The target is TnpV, a bacterial protein, shown here as a sequence that may be just one of its domains. The binding site lies mostly on helices and mixes hydrophobic with charged side chains.

Target sequence: MKEKIIENGIEYVKRGDYYYPNVEVPKKRYPIGVYGRLHKEFIKEYRKGFYTSLILQGKLDEYIYEIDREAYNMLNDLISKYAEQEGVTEKLKAENQMLWVQRMNNIRSRVTDIVNSDFIFV

The binder is a 126-residue nanobody, with the starting sequence: QVQLVESGGGLVQAGGSLRLSCAVSGRTFIVFIVGWFRQAPGKEREFVAGIKIYTGTTYVADSAKGRFTISRDNAKNSVYLQMDSLKPEDTALYYCAASKKFPGINPSSPDNYDYWGQGTQVTVSS

Folding the sequences together gives this model.
């Protein structure tokens, strides 16, 4: 499946299961990933006053970009801390790669739940 | 709960330097911003500098720009305020504060901070 398509002279890029217009933001660029998009929808639905205030100040895109970046940094920080605490090390990977993968996947799942519950959907 | 303990205050000559430390303990992963505030006798508490814990983005008040640097050591759950070129008007009780509110809040408002330390005194003699 193509990552990019052109329809009626407009370039679209695939993000998940959907294609979106690949258009430039006029003055500032704030590329956002999944966490930024999820938080934006959350505040739009459940924090309407705050959401509207960001729009009126012209700060919504910058705010969502910062959320997105903080979420990924939080995710990586917690994965590293849990891996250290639980002995999921490069030594374990060298000695038993399958066990390392299983434990790392478990850590990633638990940390993803924490980032969602304590950061994104708040 | 989150606890904050400041250290590093003291008496110093004008033009000198101090490094303040803020040790953060408890549920540290819910702390998204740490700020330093100061209060001189008879004055309102004012923002000095702040840092977003997970991105490292810093904010420094105009009165401190070029002289004070805020930094973090997430492994030690600590935030530092390096104060250089100190002036007598920097004399104040310095507080660290932490916020569990959404990233992107205005770091300069004390109302956005949920946890406060007891403060460390900085005295700059002429």
């Amino acid at each position: 499946m193509k990552e990019k398509i052109i329809e009626n002279g407009i370039e679209y890029v695939k993000r998940g299961d959907y294609y979106y217009p690949n258009v430039e933001v006029p003055k500032k660029r704030y590329p956002i990933g999944v966490y930024g998009r999820l938080h934006k929808e959350f505040i739009k639905e459940y924090r309407k006053g705050f959401y509207t205030s960001l729009i009126l100040q012209g700060k919504l895109d910058e705010y969502i970009y910062e959320i997105d970046r903080e979420a990924y940094n939080m995710l990586n920080d917690l994965i590293s801390k849990y891996a250290e605490q639980e002995g999921v090390t490069e030594k374990l990977k060298a000695e038993n790669q399958m066990l390392w993968v299983q434990r790392m996947n478990n850590i990633r799942s638990r940390v993803t739940d924490i980032v969602n519950s304590d950061f994104i959907f708040v | 709960q989150v606890q904050l303990v400041e250290s590093g205050g003291g008496l110093v000559q004008a033009g000198g330097s101090l490094r303040l430390s803020c040790a953060v303990s408890g549920r540290t992963f819910i702390v998204f911003i740490v700020g330093w505030f100061r209060q001189a006798p008879g004055k309102e508490r004012e923002f000095v500098a702040g840092i977003k814990i997970y991105t490292g983005t810093t904010y420094v008040a105009d009165s401190a720009k070029g002289r004070f640097t805020i930094s973090r050591d997430n492994a030690k759950n600590s935030v530092y305020l390096q104060m250089d070129s100190l002036k007598p008007e920097d004399t104040a009780l310095y507080y660290c504060a932490a916020s569990k509110k959404f990233p992107g809040i205005n770091p300069s408002s004390p109302d956005n901070y949920d946890y406060w330390g007891q403060g460390t005194q900085v005295t700059v003699s002429s």

Residues are numbered sequentially along each chain, not by an antibody scheme. All structures and effects on binding are computed, not measured. Every replacement is made in the binder, and each mutant is compared with the working design, the best so far. At first this is the starting nanobody, which cannot be placed reliably on the target.

## Mutant 1: position 54

Q: What does Tyr54Leu do in CDR2?

A: It is predicted to impair binding. An aromatic ring gives way to a smaller aliphatic group, but neither version docks convincingly, so contacts cannot explain the loss. Tyr54 stays.

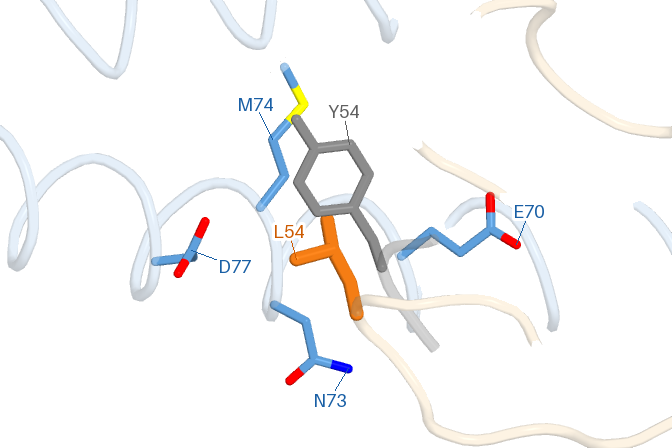
Tyr54Leu near target Glu70, Asn73, Met74 and Asp77, with the old side chain gray, the new one orange and target residues blue. Only one of the repeated predictions is pictured each time, with dashes for its possible hydrogen bonds; the text goes by what most predictions agree on, which may be fewer bonds.

## Mutant 2: position 108

Q: How does Ser108Tyr, in CDR3, compare?

A: It ranks better and becomes the working design. The nanobody now has a defined pose, yet Tyr108 makes no lasting contact with the target. The effect may be indirect, perhaps through the shape of CDR3.

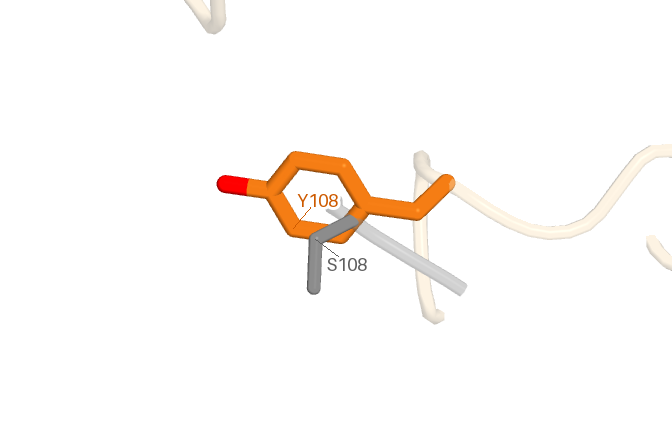
Ser108Tyr, with no target residue close enough to draw.

## Mutant 3: position 55

Q: What follows from Thr55Asn in CDR2?

A: A large predicted loss. Thr55 rests against target Glu70, and with asparagine the pose becomes uncertain. Threonine's compact shape may fit here better than a longer amide, and it is retained.

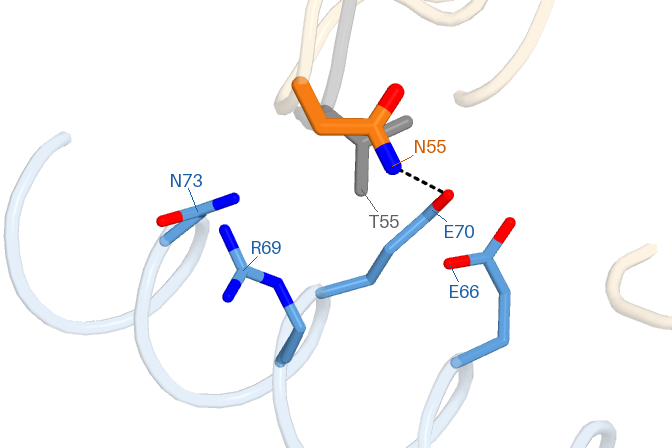
Thr55Asn beside target Glu66, Arg69, Glu70 and Asn73.

## Mutant 4: positions 32 and 103

Q: What is the effect of Phe32His + Pro103Met, in CDR1 and CDR3?

A: The pair is predicted to be about neutral. Phe32 lies against target Met74 and Phe119; His32 keeps Phe119, loses Met74, and both touches and hydrogen-bonds to target Glu70. Pro103 only grazes target Tyr63, whereas Met103 rests on it and on target Phe50.

Elsewhere, binder Arg27 gains a salt bridge to target Asp118, and binder Tyr54 and Phe102 meet target Glu70 and Glu66, respectively. However, Tyr54 loses its backbone hydrogen bond to target Asn73, and binder Thr55 leaves Glu70. Gains and losses may cancel, and neither replacement is kept.

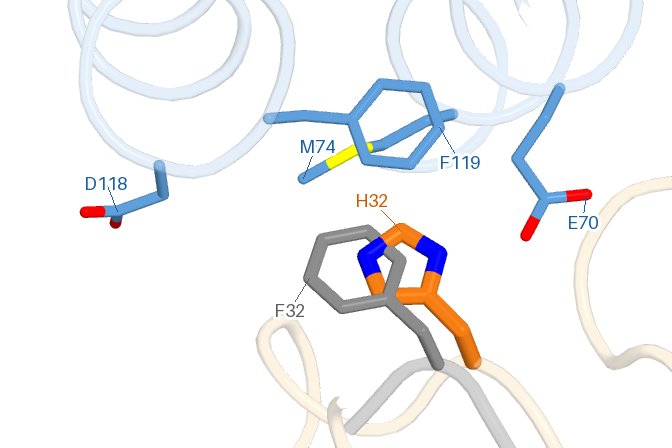
Phe32His with target Glu70, Met74, Asp118 and Phe119.

## Mutant 5: position 52

Q: How does Lys52His fare in CDR2?

A: It is computed to be strongly unfavorable, with no reliable docking. Lys52 only brushes target Glu66 and Glu70, but its positive charge complements both. The shorter, mostly neutral histidine probably gives up that attraction, so lysine stays.

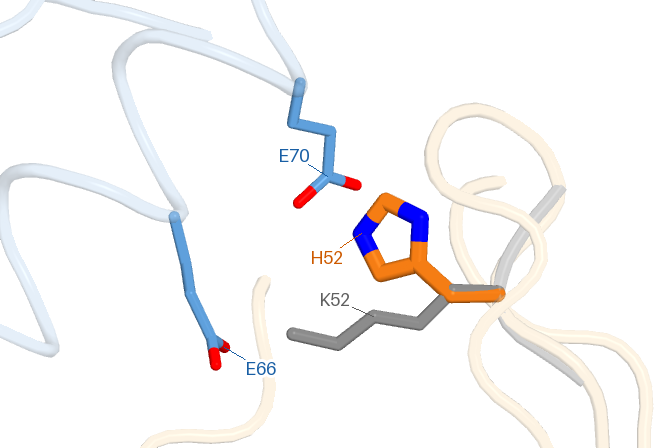
Lys52His laid onto the earlier design's pose, near target Glu66 and Glu70.

## Mutant 6: position 54

Q: What happens with Tyr54Ala?

A: It ranks far worse and is dropped. In the working design, Tyr54 lies across target Asn73, Met74 and Asp77, with a backbone hydrogen bond to Asn73. Alanine leaves the pose unresolved, presumably because a methyl group cannot cover that stretch of helix.

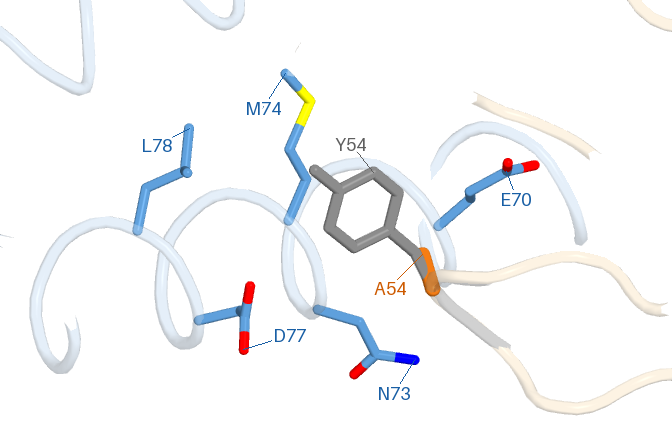
Tyr54Ala laid onto the earlier design's pose, with target Glu70, Asn73, Met74, Asp77 and Leu78.

## Mutant 7: position 54

Q: And Tyr54Asn?

A: This is predicted to impair binding severely, and the docking is again uncertain. Asparagine is polar but cannot match the ring's coverage of target Asn73, Met74 and Asp77. Together with the leucine and alanine results, this suggests a need for a broad aromatic surface. Tyr54 remains.

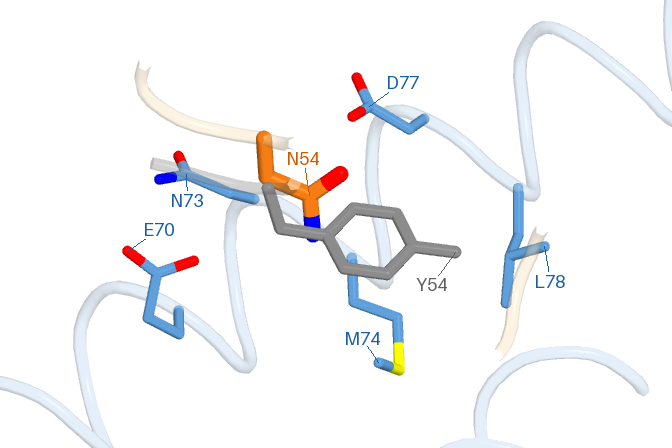
Tyr54Asn among target Glu70, Asn73, Met74, Asp77 and Leu78.

## Mutant 8: position 104

Q: What does Gly104Ala do in CDR3?

A: It is predicted to be deleterious. Gly104 skims target Phe50 and Tyr63, while Ala104 holds no consistent contact. Salt bridges appear from binder Arg27 to target Asp118 and from binder Lys52 to target Glu70, but they do not compensate. The loop may need glycine's backbone freedom, and glycine is kept.

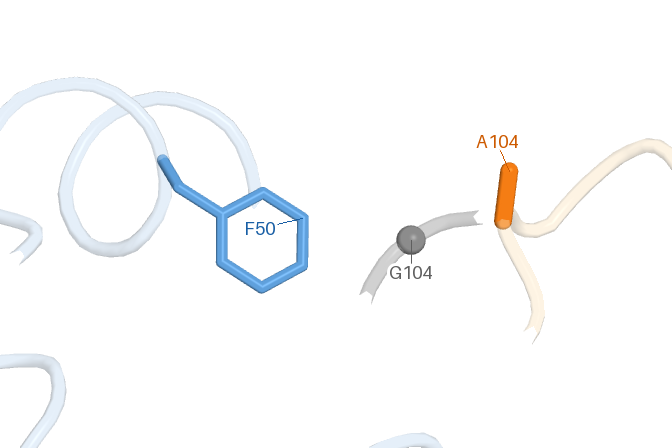
Gly104Ala near target Phe50.

## Mutant 9: positions 27 and 101

Q: How does Arg27Asn + Lys101Phe, in CDR1 and CDR3, compare?

A: The pair is a predicted gain, and both replacements enter the working design. Position 27 has no stable contact before or after. Lys101 has none either, but Phe101 settles against target His39, Ile67, Phe119 and Val122, a largely hydrophobic patch suited to a ring.

Binder Lys52 also gains a salt bridge to target Glu70 and binder Pro103 reaches target Val122, while binder Phe102 loses target Phe119. The contacts point toward Phe101, though this pair alone cannot apportion the credit.

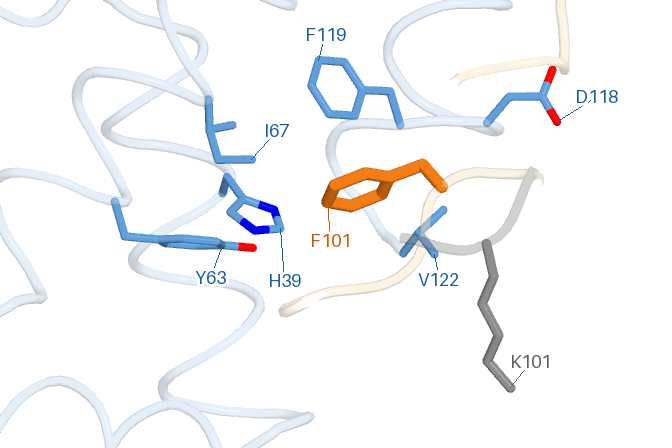
Lys101Phe with target His39, Tyr63, Ile67, Asp118, Phe119 and Val122.

## Mutant 10: position 101

Q: What is the result of Phe101Asn?

A: It ranks far worse, and the pose is no longer dependable. A small amide seems a poor substitute for the ring against target His39, Ile67, Phe119 and Val122. Lost contact may not be the whole explanation, since the earlier design docked with Lys101 making none. Phe101 stays.

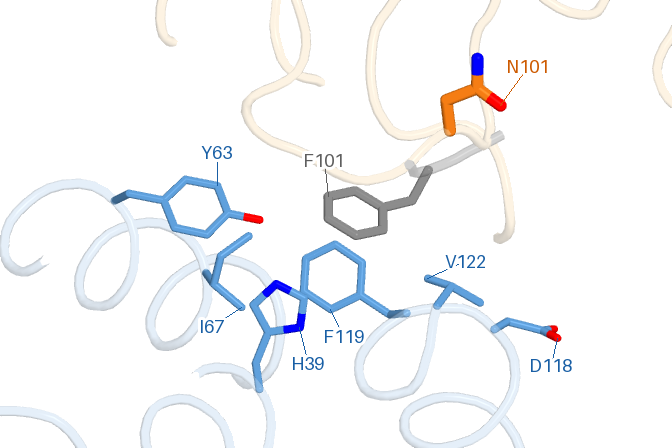
Phe101Asn facing target His39, Tyr63, Ile67, Asp118, Phe119 and Val122.

## Mutant 11: positions 32 and 104

Q: What comes of Phe32Met + Gly104Pro?

A: The combination is computed to be highly unfavorable and is discarded. Phe32 touches target Phe119, and Gly104 lightly meets target Phe50 and Tyr63; the mutant has no clear placement. Methionine removes a ring and proline restricts the backbone, so either could be responsible.

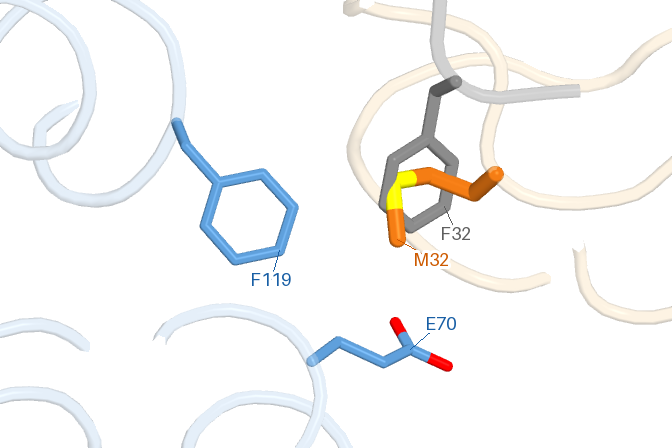
Phe32Met near target Glu70 and Phe119.

## Mutant 12: positions 29 and 103

Q: How does Phe29Ile + Pro103Lys, in CDR1 and CDR3, fare?

A: It gives a large predicted loss, with no settled pose. Phe29 lies against target Leu78 and Ile114, and Pro103 against target Arg47, Phe50 and Val122. Isoleucine may fit less well, or lysine may be repelled by Arg47; the two cannot be separated. Neither is adopted.

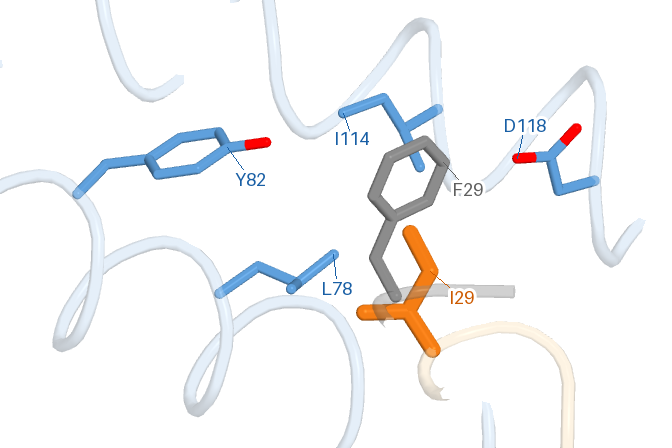
Phe29Ile with target Leu78, Tyr82, Ile114 and Asp118.

## Mutant 13: positions 54 and 101

Q: What about Tyr54Asn + Phe101Leu?

A: These are predicted to be strongly deleterious together and are set aside. The docking becomes uncertain without the rings that meet target Asn73, Met74 and Asp77 (Tyr54) and His39, Ile67, Phe119 and Val122 (Phe101). Tyr54Asn alone already ranks far worse in an earlier background, so this says little about leucine.

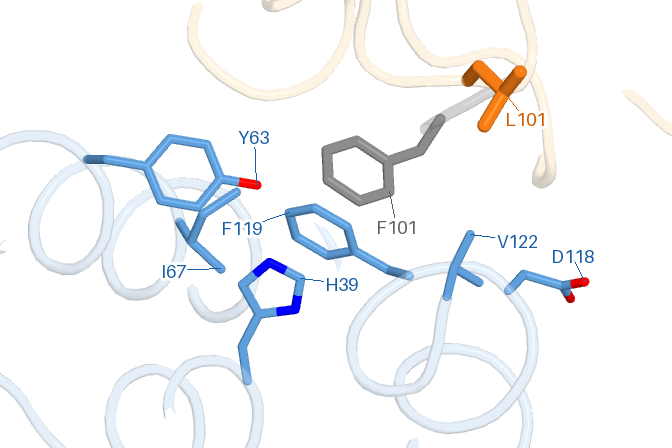
Phe101Leu laid onto the earlier design's pose, with target His39, Tyr63, Ile67, Asp118, Phe119 and Val122.

## Mutant 14: position 101

Q: What does Phe101Val do?

A: It is predicted to impair binding greatly, leaving no trustworthy pose. Valine is hydrophobic but probably too short to span target His39, Ile67, Phe119 and Val122. Nonpolar character alone seems insufficient, and phenylalanine is retained.

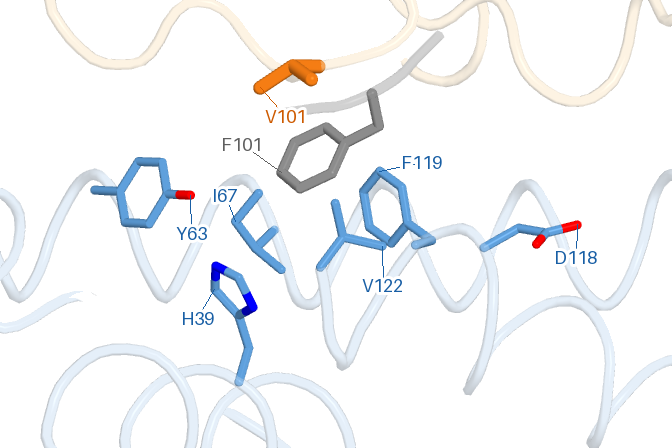
Phe101Val beside target His39, Tyr63, Ile67, Asp118, Phe119 and Val122.

## Mutant 15: positions 55 and 104

Q: How does Thr55Ile + Gly104Ser compare?

A: It ranks far worse and cannot be placed with confidence. Isoleucine adds bulk and removes a hydroxyl where Thr55 meets target Glu70. Serine adds a side chain where Gly104 skims target Phe50 and Tyr63. Either might disturb the fit, and neither is kept.

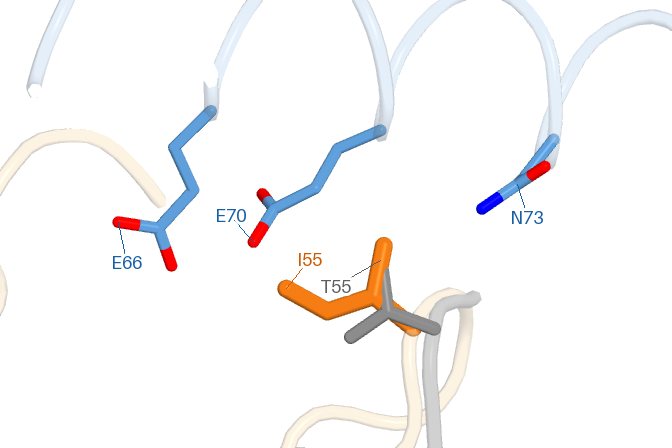
Thr55Ile near target Glu66, Glu70 and Asn73.

## Mutant 16: position 103

Q: What is the effect of Pro103Thr?

A: The predicted loss is large, and the pose becomes indefinite. Pro103 nestles against target Arg47, Phe50 and Val122, a surface that may suit threonine's polar hydroxyl poorly. Methionine is tolerated here in an earlier pair, so nonpolar contact may matter more than rigidity. Proline stays.

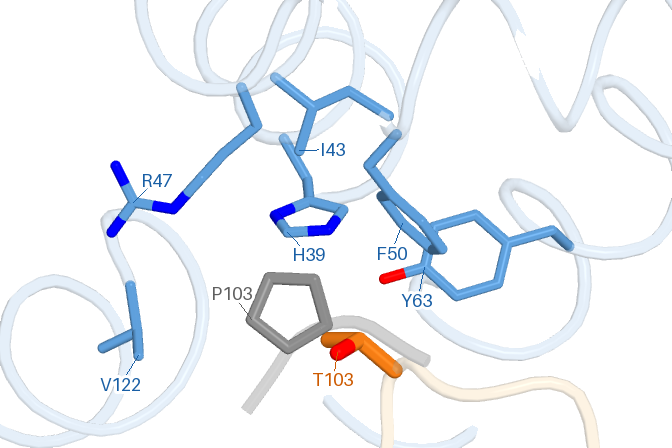
Pro103Thr among target His39, Ile43, Arg47, Phe50, Tyr63 and Val122.

## Mutant 17: position 101

Q: What follows from Phe101Thr?

A: It is computed to be very unfavorable, again without reliable docking. Like valine and asparagine, threonine probably cannot fill the space between target His39, Ile67, Phe119 and Val122. These single replacements support keeping the large ring.

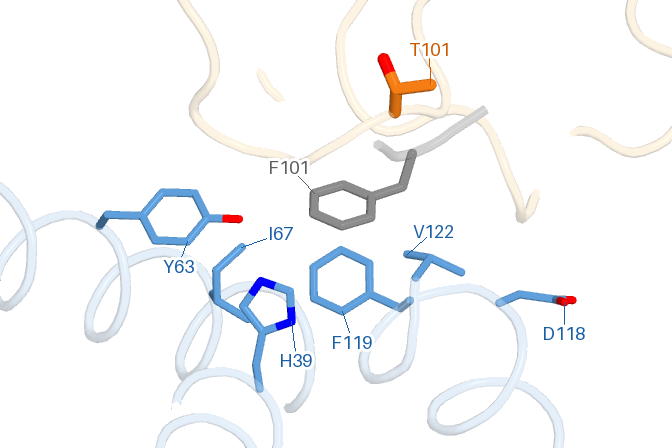
Phe101Thr with target His39, Tyr63, Ile67, Asp118, Phe119 and Val122.

## Mutant 18: position 29

Q: How does Phe29His fare in CDR1?

A: It is predicted to improve binding and becomes the working design. His29 preserves the contacts of Phe29 with target Leu78 and Ile114 and adds a hydrogen bond to target Asp118. A ring bearing polar nitrogens appears to suit this border between hydrophobic and acidic surface.

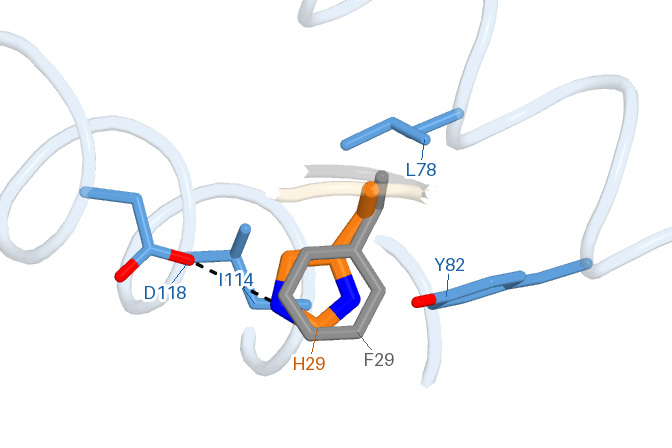
Phe29His beside target Leu78, Tyr82, Ile114 and Asp118.

## The resulting design

The best design overall carries Arg27Asn + Phe29His + Lys101Phe + Ser108Tyr. It ranks far better than the start, and its interface is predicted with confidence.

Final sequence: QVQLVESGGGLVQAGGSLRLSCAVSGNTHIVFIVGWFRQAPGKEREFVAGIKIYTGTTYVADSAKGRFTISRDNAKNSVYLQMDSLKPEDTALYYCAASKFFPGINPYSPDNYDYWGQGTQVTVSS

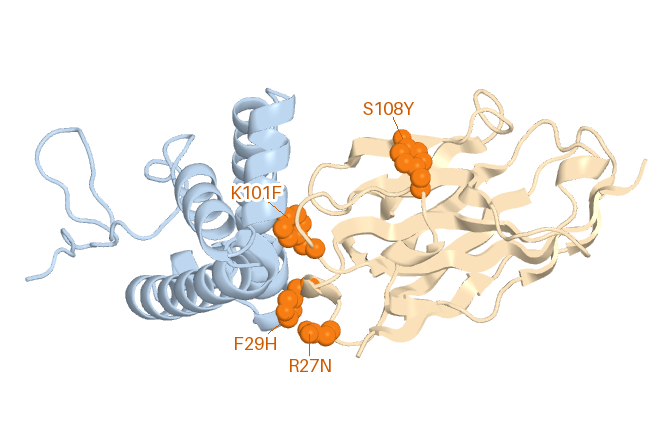
The whole final complex, with the target pale blue, the binder pale orange and side chains that differ from the start as orange spheres.

## What this target wants

In CDR3, the predictions favor a large aromatic residue at 101, against target His39, Ile67, Phe119 and Val122. They also favor nonpolar Pro103 against target Arg47, Phe50 and Val122, followed by flexible Gly104. Tyr108 is predicted to help without a steady contact of its own.

In CDR2, they favor aromatic Tyr54 over target Met74 and Asp77, with its backbone hydrogen bond to target Asn73. Positively charged Lys52 pairs with target Glu70, and compact Thr55 fits against target Arg69 and Glu70.

In CDR1, they favor a hydrogen-bonding ring at 29, serving target Leu78, Ile114 and Asp118 at once. Phe32 covers target Glu70, Met74 and Phe119, though it is never tested alone. Framework Asn77, left unchanged throughout, adds a hydrogen bond to target Lys81.

The predictions argue against smaller, nonaromatic side chains at 54 and 101, histidine at 52, asparagine at 55, threonine at 103 and even a methyl group at 104.